The target is a bacterial acylphosphatase.

Target sequence: MKRVRLLISGKVQGVWYRQSTLNKAREVGVTGTVKNLDDGRVEAEIQGSEAQVQSMINWCHTGPEHARVDHIDVEDLHLAHNETSFLIMR

Starting binder sequence: MEELYREIARQAAGYALHYGVKFTPEEFIEAALNYADGHKIKIPDERLFRRVVAEKYKEWLGSLQ

Modelled complex:
């Protein structure tokens, strides 16, 4: 089990990025959160197997059709206990 | 108010169609709420919003036949 924080820069707000991340997370089977930051970035926290987390990271570099992802910072986090879903946070 | 809620629902339906997403009714409402949040649209009447979005969901499903 692995948990990461992604800080995603680019044209990533107002383009369905959070919703598409949520949909992908449910498909892959990871838990975590995603939210828009006031500075225009998107922050995601993703928890799952190493393979699942890597799959999510790979997808996040592409995102939905109208997103432009310029850079992603990845930071390892401590595992969250009893997390059962992936949610959009505000 | 009601027409704005319909427009939000249309956006969620268009998203689902474009990406081939098979939403449950609850996931469709969630997507519509997330759209409104991302566009800074306030939803003061959540009961009306949920009813309008649910009606659009049924309409959208029917059109796929």

All structures and binding outcomes described here are computed, not measured.

## Step 1: G38D

With G38D introduced, the binder's predicted affinity rises sharply. Gly38, in the binder's second helix, only grazes the target's Arg18 and Asn36. Asp38 forms a salt bridge with Arg18, hydrogen-bonds to Asn36 and to the backbone of the target's Gly14 and Val15, and rests against Gly14. A carboxylate suits this cluster of positive charge and hydrogen-bond donors, which probably outweighs the loss of a backbone hydrogen bond between binder Asn34 and Arg18. This variant becomes the parent sequence.

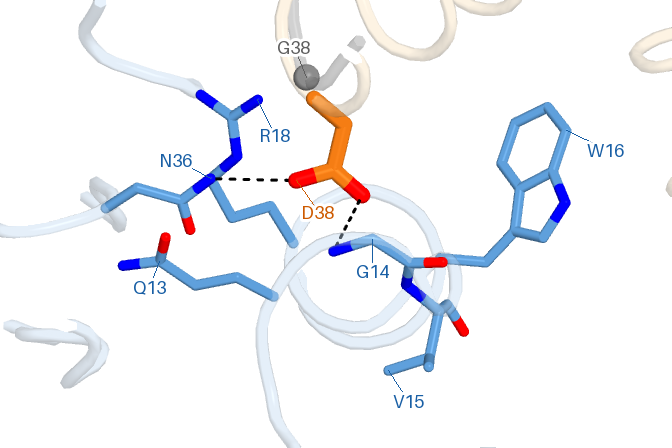
G38D beside target Gly14, Val15, Arg18 and Asn36, with the old side chain gray, the new one orange and target residues blue. The close-ups each come from a single predicted structure, whose polar contacts are dashed; only those that persist from model to model count as bonds in the text.

## Step 2: F23N

F23N is evaluated next, and the predicted verdict is a loss. Phe23, in a binder loop, lightly brushes the target's Gln19 and Asn23, whereas the replacement makes no lasting contact. Such faint contacts explain little, though the ring may also support the binder's own fold. Phe23 stays.

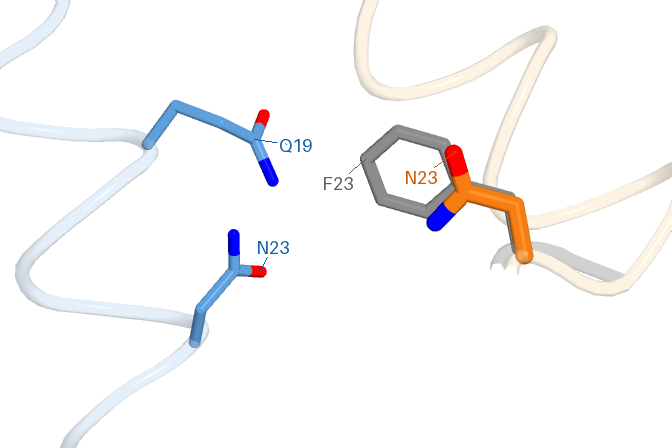
F23N near target Gln19 and Asn23.

## Step 3: D38Y

The modelled effect of D38Y is a probable severe impairment. The variant cannot be placed reliably on the target. Tyrosine lacks the charge that pairs Asp38 with the target's Arg18, and its ring is presumably too bulky for the space beside Gly14.

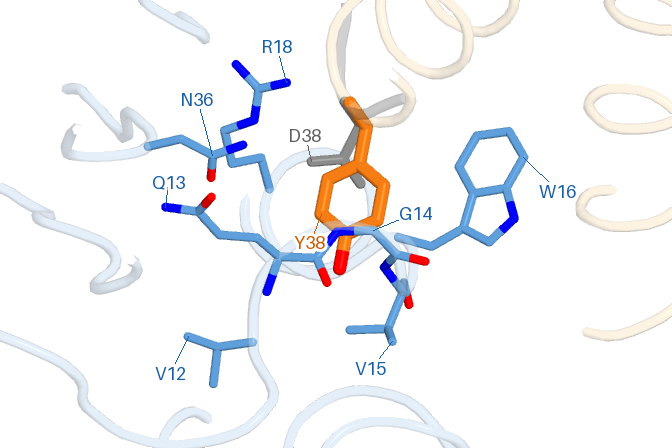
D38Y laid onto the earlier design's pose, near target Gly14, Val15, Arg18 and Asn36.

## Step 4: D37Q

For D37Q, the computed binding outlook is likely negative. Asp37, in the second helix, forms a salt bridge with the target's Arg18 and lies against Arg90. Gln37 still touches Arg90 but offers Arg18 only a neutral hydrogen bond. Other contacts rearrange, with binder Glu30 switching from the target's Arg26 to Arg90, but the missing charge is the simplest explanation. Asp37 is retained.

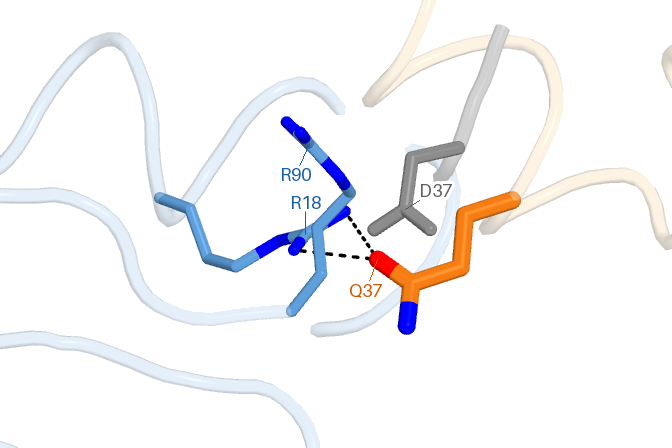
D37Q with target Arg18 and Arg90.

## Step 5: D38L

Once D38L is in place, the binder is predicted to bind far more loosely, and no dependable arrangement of the complex emerges. Leucine branches much as aspartate does, but it can neither pair with the target's Arg18 nor hydrogen-bond to Asn36. Shape alone appears insufficient here.

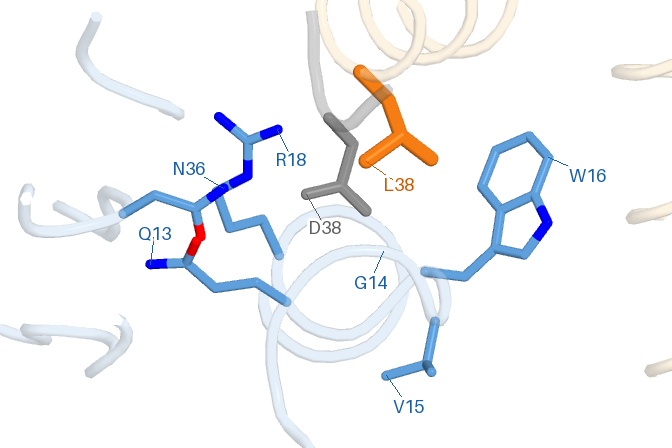
D38L near target Gly14, Val15, Arg18 and Asn36.

## Step 6: D37Y

With D37Y introduced, predicted affinity falls steeply, and the binder's position becomes uncertain. Like glutamine, tyrosine gives up the salt bridge to the target's Arg18. Its greater cost may come from forcing a large, rigid ring into the space by Arg18 and Arg90.

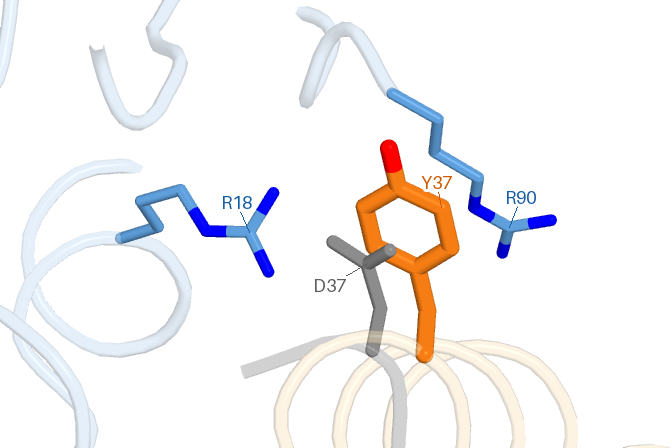
D37Y beside target Arg18 and Arg90.

## Step 7: A12Y

The predicted verdict on A12Y is a heavy loss. Ala12, in the binder's first helix, only just reaches the target's Trp16, and the variant has no reliable bound position. A light contact need not mean spare room: tyrosine may collide with Trp16 or disturb the packing of the binder's helices.

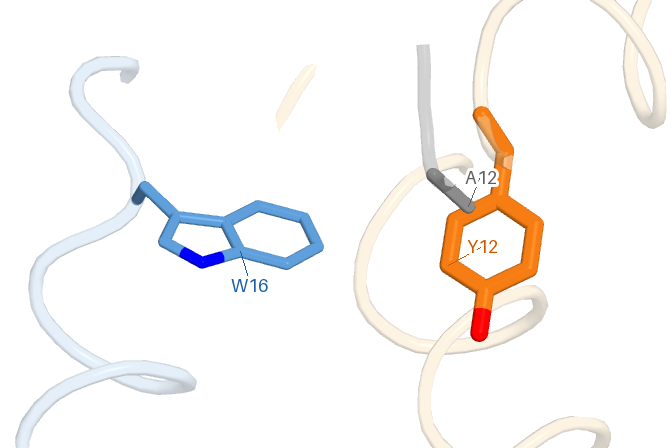
A12Y next to target Trp16.

## Step 8: K56Y

In the model, K56Y is a probable improvement. Neither lysine nor tyrosine at this third-helix position holds a contact with the target. Elsewhere, binder Tyr19 regains the contact with the target's Pro64 that it has in the starting design. The benefit may be indirect, perhaps through a steadier fold, but the contacts do not settle this. The parent sequence now carries G38D and K56Y.

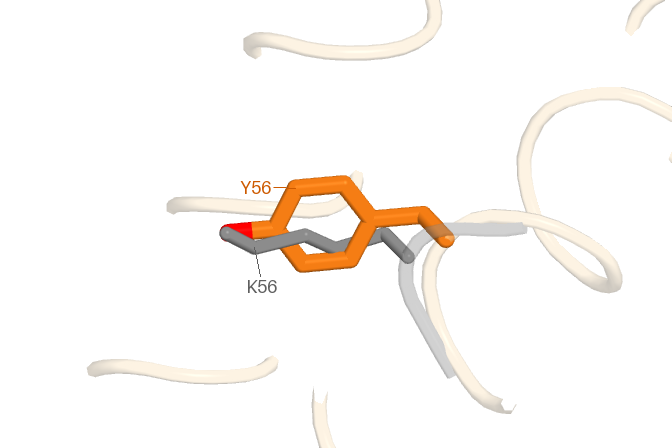
K56Y, with no target residue close enough to be drawn.

## Step 9: D38G

The computed outlook for D38G is strongly negative. Restoring glycine removes the salt bridge to the target's Arg18 and the hydrogen bonds to Asn36, Gly14 and Val15. Binder Asn34 recovers its backbone bond to Arg18, while Tyr19 slips off the target's Pro64. The reversal indicates that Asp38 remains important with Tyr56 present.

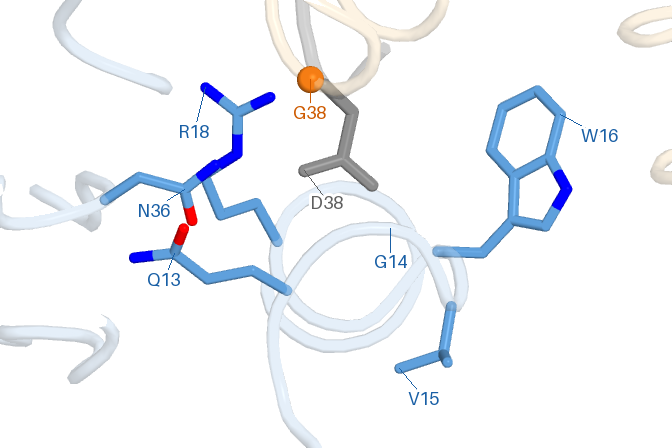
D38G near target Gly14, Val15, Arg18 and Asn36.

## Step 10: D38E

Carrying D38E, the binder is expected to hold the target more loosely. Glu38 preserves the interactions with the target's Arg18, Asn36 and Gly14 but misses the Val15 backbone. Binder His39 also leaves Gly14, and Glu27 loses its salt bridge to the target's Arg26. The penalty is milder than for glycine, leucine or tyrosine, suggesting that charge matters most and that aspartate's shorter reach fits best. Asp38 stays.

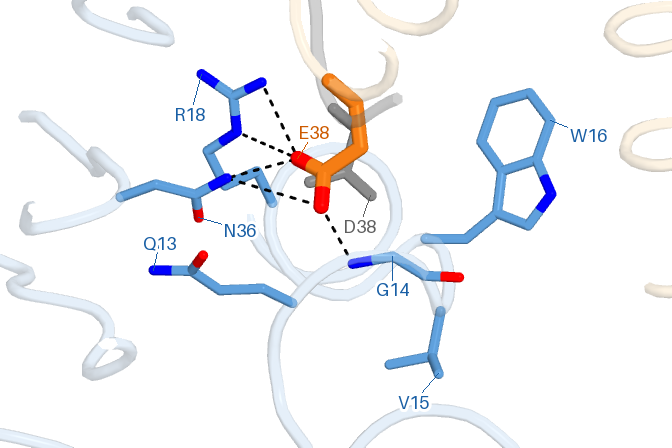
D38E with target Gly14, Val15, Arg18 and Asn36.

## Step 11: Y19L

With Y19L introduced, predicted affinity drops sharply. Tyr19, in the first helix, lies against the target's Pro64 and hydrogen-bonds to the backbone of Glu65. Leu19 keeps neither contact, and the bridge from binder Glu27 to target Arg26 also disappears. Reaching this target loop seems to require tyrosine's length, its flat ring or its hydroxyl.

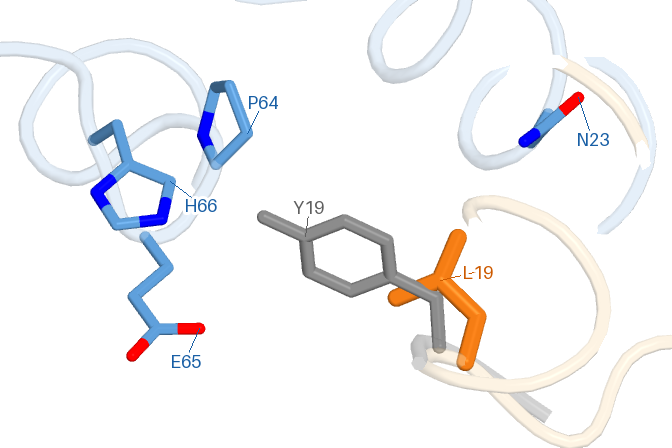
Y19L near target Asn23, Pro64, Glu65 and His66.

## Step 12: E30N

For E30N, the predicted verdict is neutral. Glu30, in the second helix, forms a salt bridge with the target's Arg26, whereas Asn30 merely skims Gln19 and Arg90. Binder Tyr15 gains a hydrogen bond to the backbone of the target's Ser20. Either that compensates or the bridge contributes little. The parent sequence is unchanged.

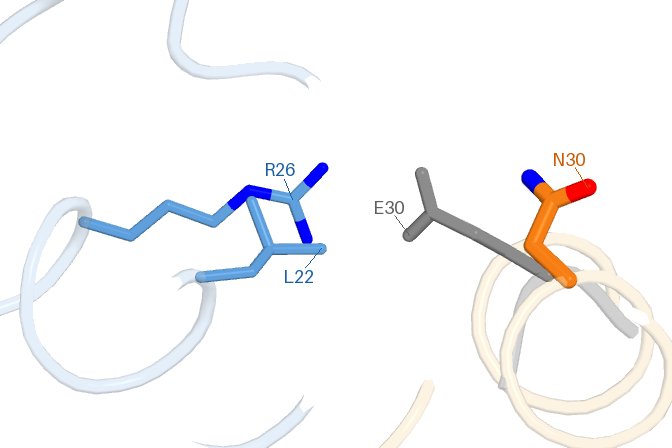
E30N near target Leu22 and Arg26.

## Step 13: H39S

H39S is modelled as a probable impairment. His39, in the second helix, rests on the target's Gly14, which the smaller serine does not steadily reach. Neighbouring binder Asp38 also loses its hydrogen bond to the target's Val15 backbone. Histidine may help seat this part of the helix against the loop, and it is kept.

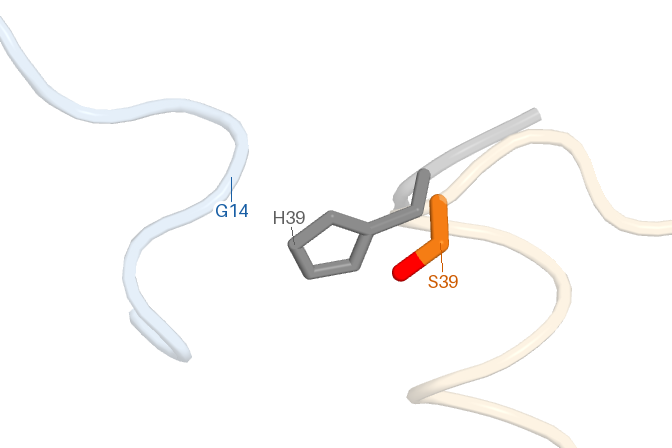
H39S beside target Gly14.

## Step 14: D37Q

Tried with Tyr56 present, D37Q again has a likely negative outlook in the prediction. The salt bridge to the target's Arg18 once more becomes a neutral hydrogen bond. Binder Tyr15 and Phe23 gain contacts, but Asn34 releases the target's Gln19 and Asp38 releases the Val15 backbone. The repeated result supports a preference for negative charge at position 37.

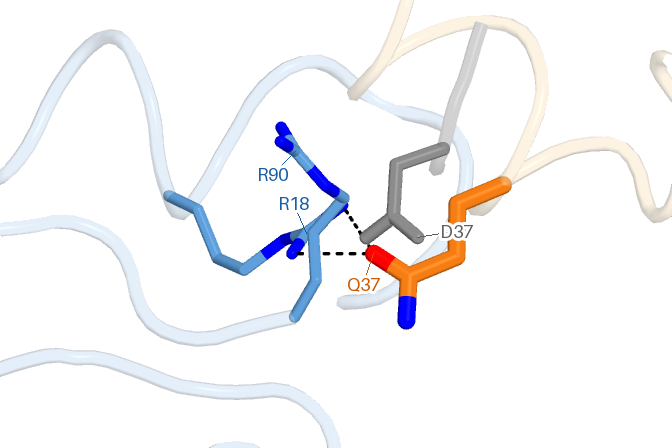
D37Q with target Arg18 and Arg90.

## Step 15: Y15F

Once Y15F is in place, the binder is predicted to bind more loosely. Tyr15, in the first helix, nestles against the target's Trp16 and Gln19 and hydrogen-bonds to Ser20 and Asn23. Phe15 keeps the packing and touches Asn23, but forms no hydrogen bonds. Since only the hydroxyl is removed, those bonds probably account for the difference.

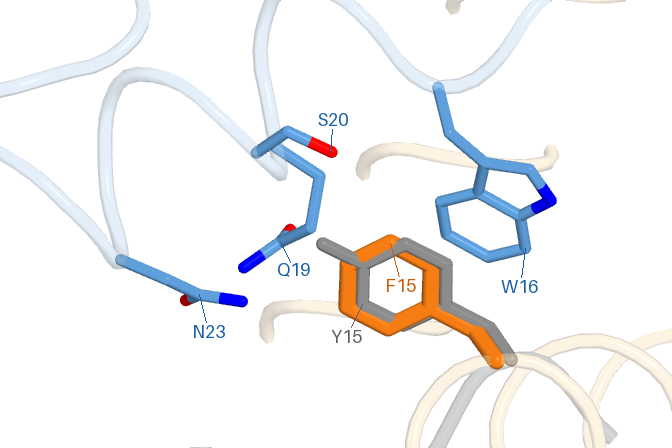
Y15F among target Trp16, Gln19, Ser20 and Asn23.

## Step 16: N34T

With N34T introduced, predicted affinity rises. In the parent sequence, Asn34 of the second helix hydrogen-bonds to the target's Gln19 and Arg90 and contacts Ile88. Thr34 keeps only the Ile88 contact, which its methyl group may suit better.

The surroundings also adjust. Binder Tyr15 gains a bond to the target's Ser20 backbone, Phe23 settles on Gln19, and Glu27 on Arg26. Meanwhile, binder Glu30 loses its bridge to Arg26, and Asp38 its bonds to the Gly14 and Val15 backbone. A better overall fit may outweigh these losses, though the contacts do not single out a cause. N34T joins the parent sequence.

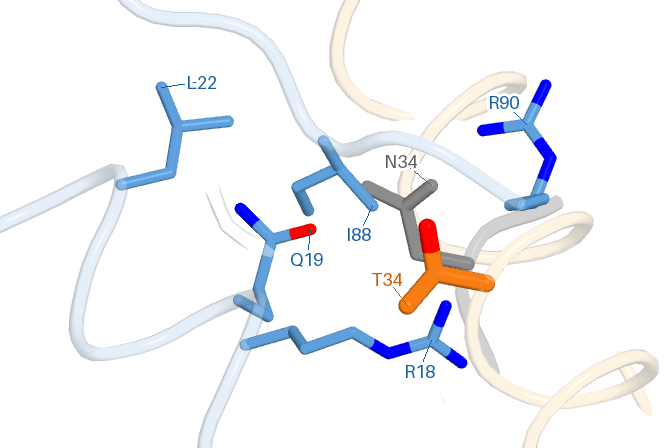
N34T near target Arg18, Gln19, Leu22, Ile88 and Arg90.

## Step 17: Y15N

The predicted verdict on Y15N is a large loss. Asn15 touches only the target's Trp16, giving up the packing on Gln19 and the hydrogen bonds to Ser20 and Asn23. A new contact between binder Tyr19 and Trp16 does not make up for this. Taken with the milder cost of phenylalanine, the result suggests that the ring supplies both packing and the reach that positions the hydroxyl.

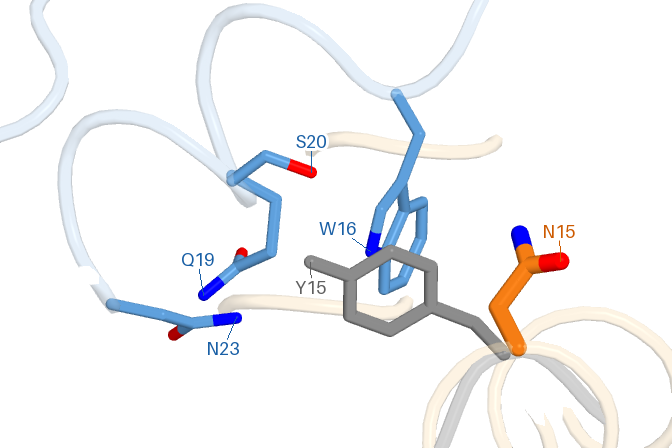
Y15N among target Trp16, Gln19, Ser20 and Asn23.

## Step 18: E30N

With Thr34 present, E30N is computed to be a probable wash. Binder Glu30 now pairs with the target's Arg90, which Asn30 hardly reaches. Removing its salt bridge thus makes little difference with either arginine as partner, perhaps because water competes for these charges. Glu30 remains.

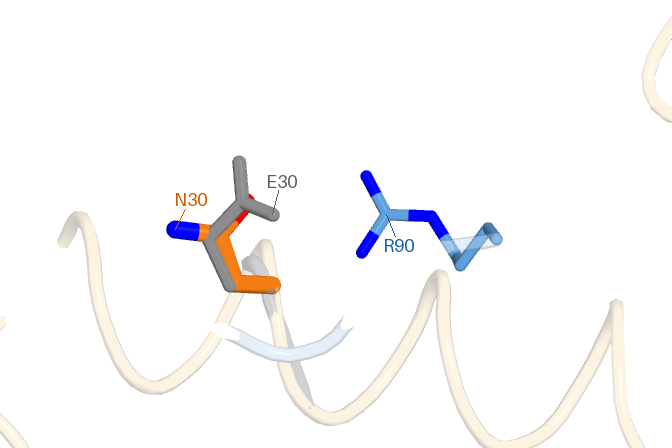
E30N beside target Arg90.

## Step 19: T34K

For T34K, the predicted binding outlook is strongly negative, and the complex cannot be modelled with confidence. Thr34 fits compactly against the target's Ile88. Lysine would bring a long, positively charged side chain close to the target's Arg18 and Arg90, so crowding and repulsion are both plausible causes. Thr34 is retained.

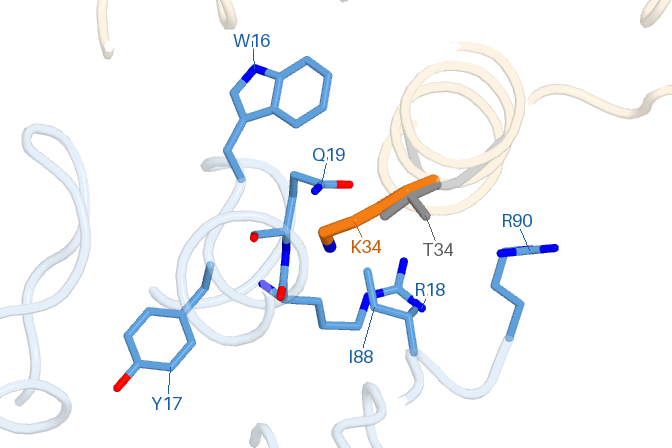
T34K laid onto the earlier design's pose, near target Arg18, Gln19, Ile88 and Arg90.

## The resulting design

The best design combines N34T, G38D and K56Y. Its interface is modelled with confidence, and it is predicted to bind far better than the starting binder.

Final binder sequence: MEELYREIARQAAGYALHYGVKFTPEEFIEAALTYADDHKIKIPDERLFRRVVAEYYKEWLGSLQ

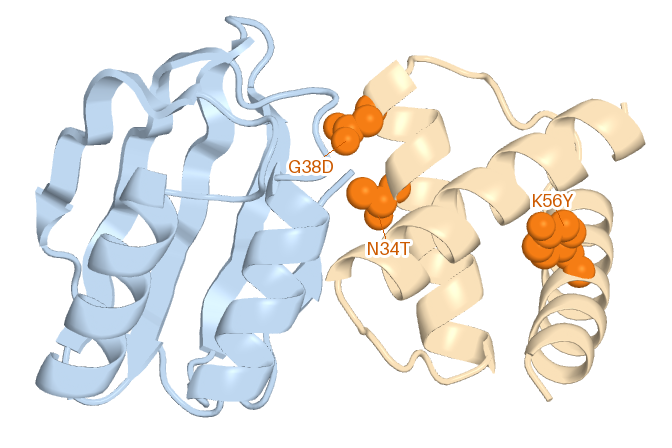
The whole final complex, with the target pale blue, the binder pale orange and side chains that differ from the start shown as orange spheres.

## What the target favors

The predictions favor short acidic side chains facing the target's Arg18. Binder Asp38 brings the largest gain, pairing with Arg18, bonding to Asn36 and resting on Gly14, while Asp37 adds its own salt bridge and contacts Arg90. Nearby, position 34 does best with a compact threonine against the target's Ile88, and position 39 prefers histidine to serine.

On the first helix, the predictions favor tyrosines. Tyr15 uses its ring against the target's Trp16 and Gln19 and its hydroxyl toward Ser20 and Asn23, while Tyr19 reaches the Glu65 backbone. Binder Phe23 is worth keeping, and Tyr56 helps without touching the target. Position 30 accepts glutamate or asparagine about equally. Binder His18, Glu27, Leu33 and Tyr35 contact the target's Glu65, Arg26, Arg90 and Trp16, respectively, but their preferences are untested.

The substitutions to avoid, by these predictions, are those that remove the charge at 37 or 38, lengthen Asp38, trim Tyr15 or Tyr19, put a bulky ring at 12, or place lysine at 34 among the target's arginines.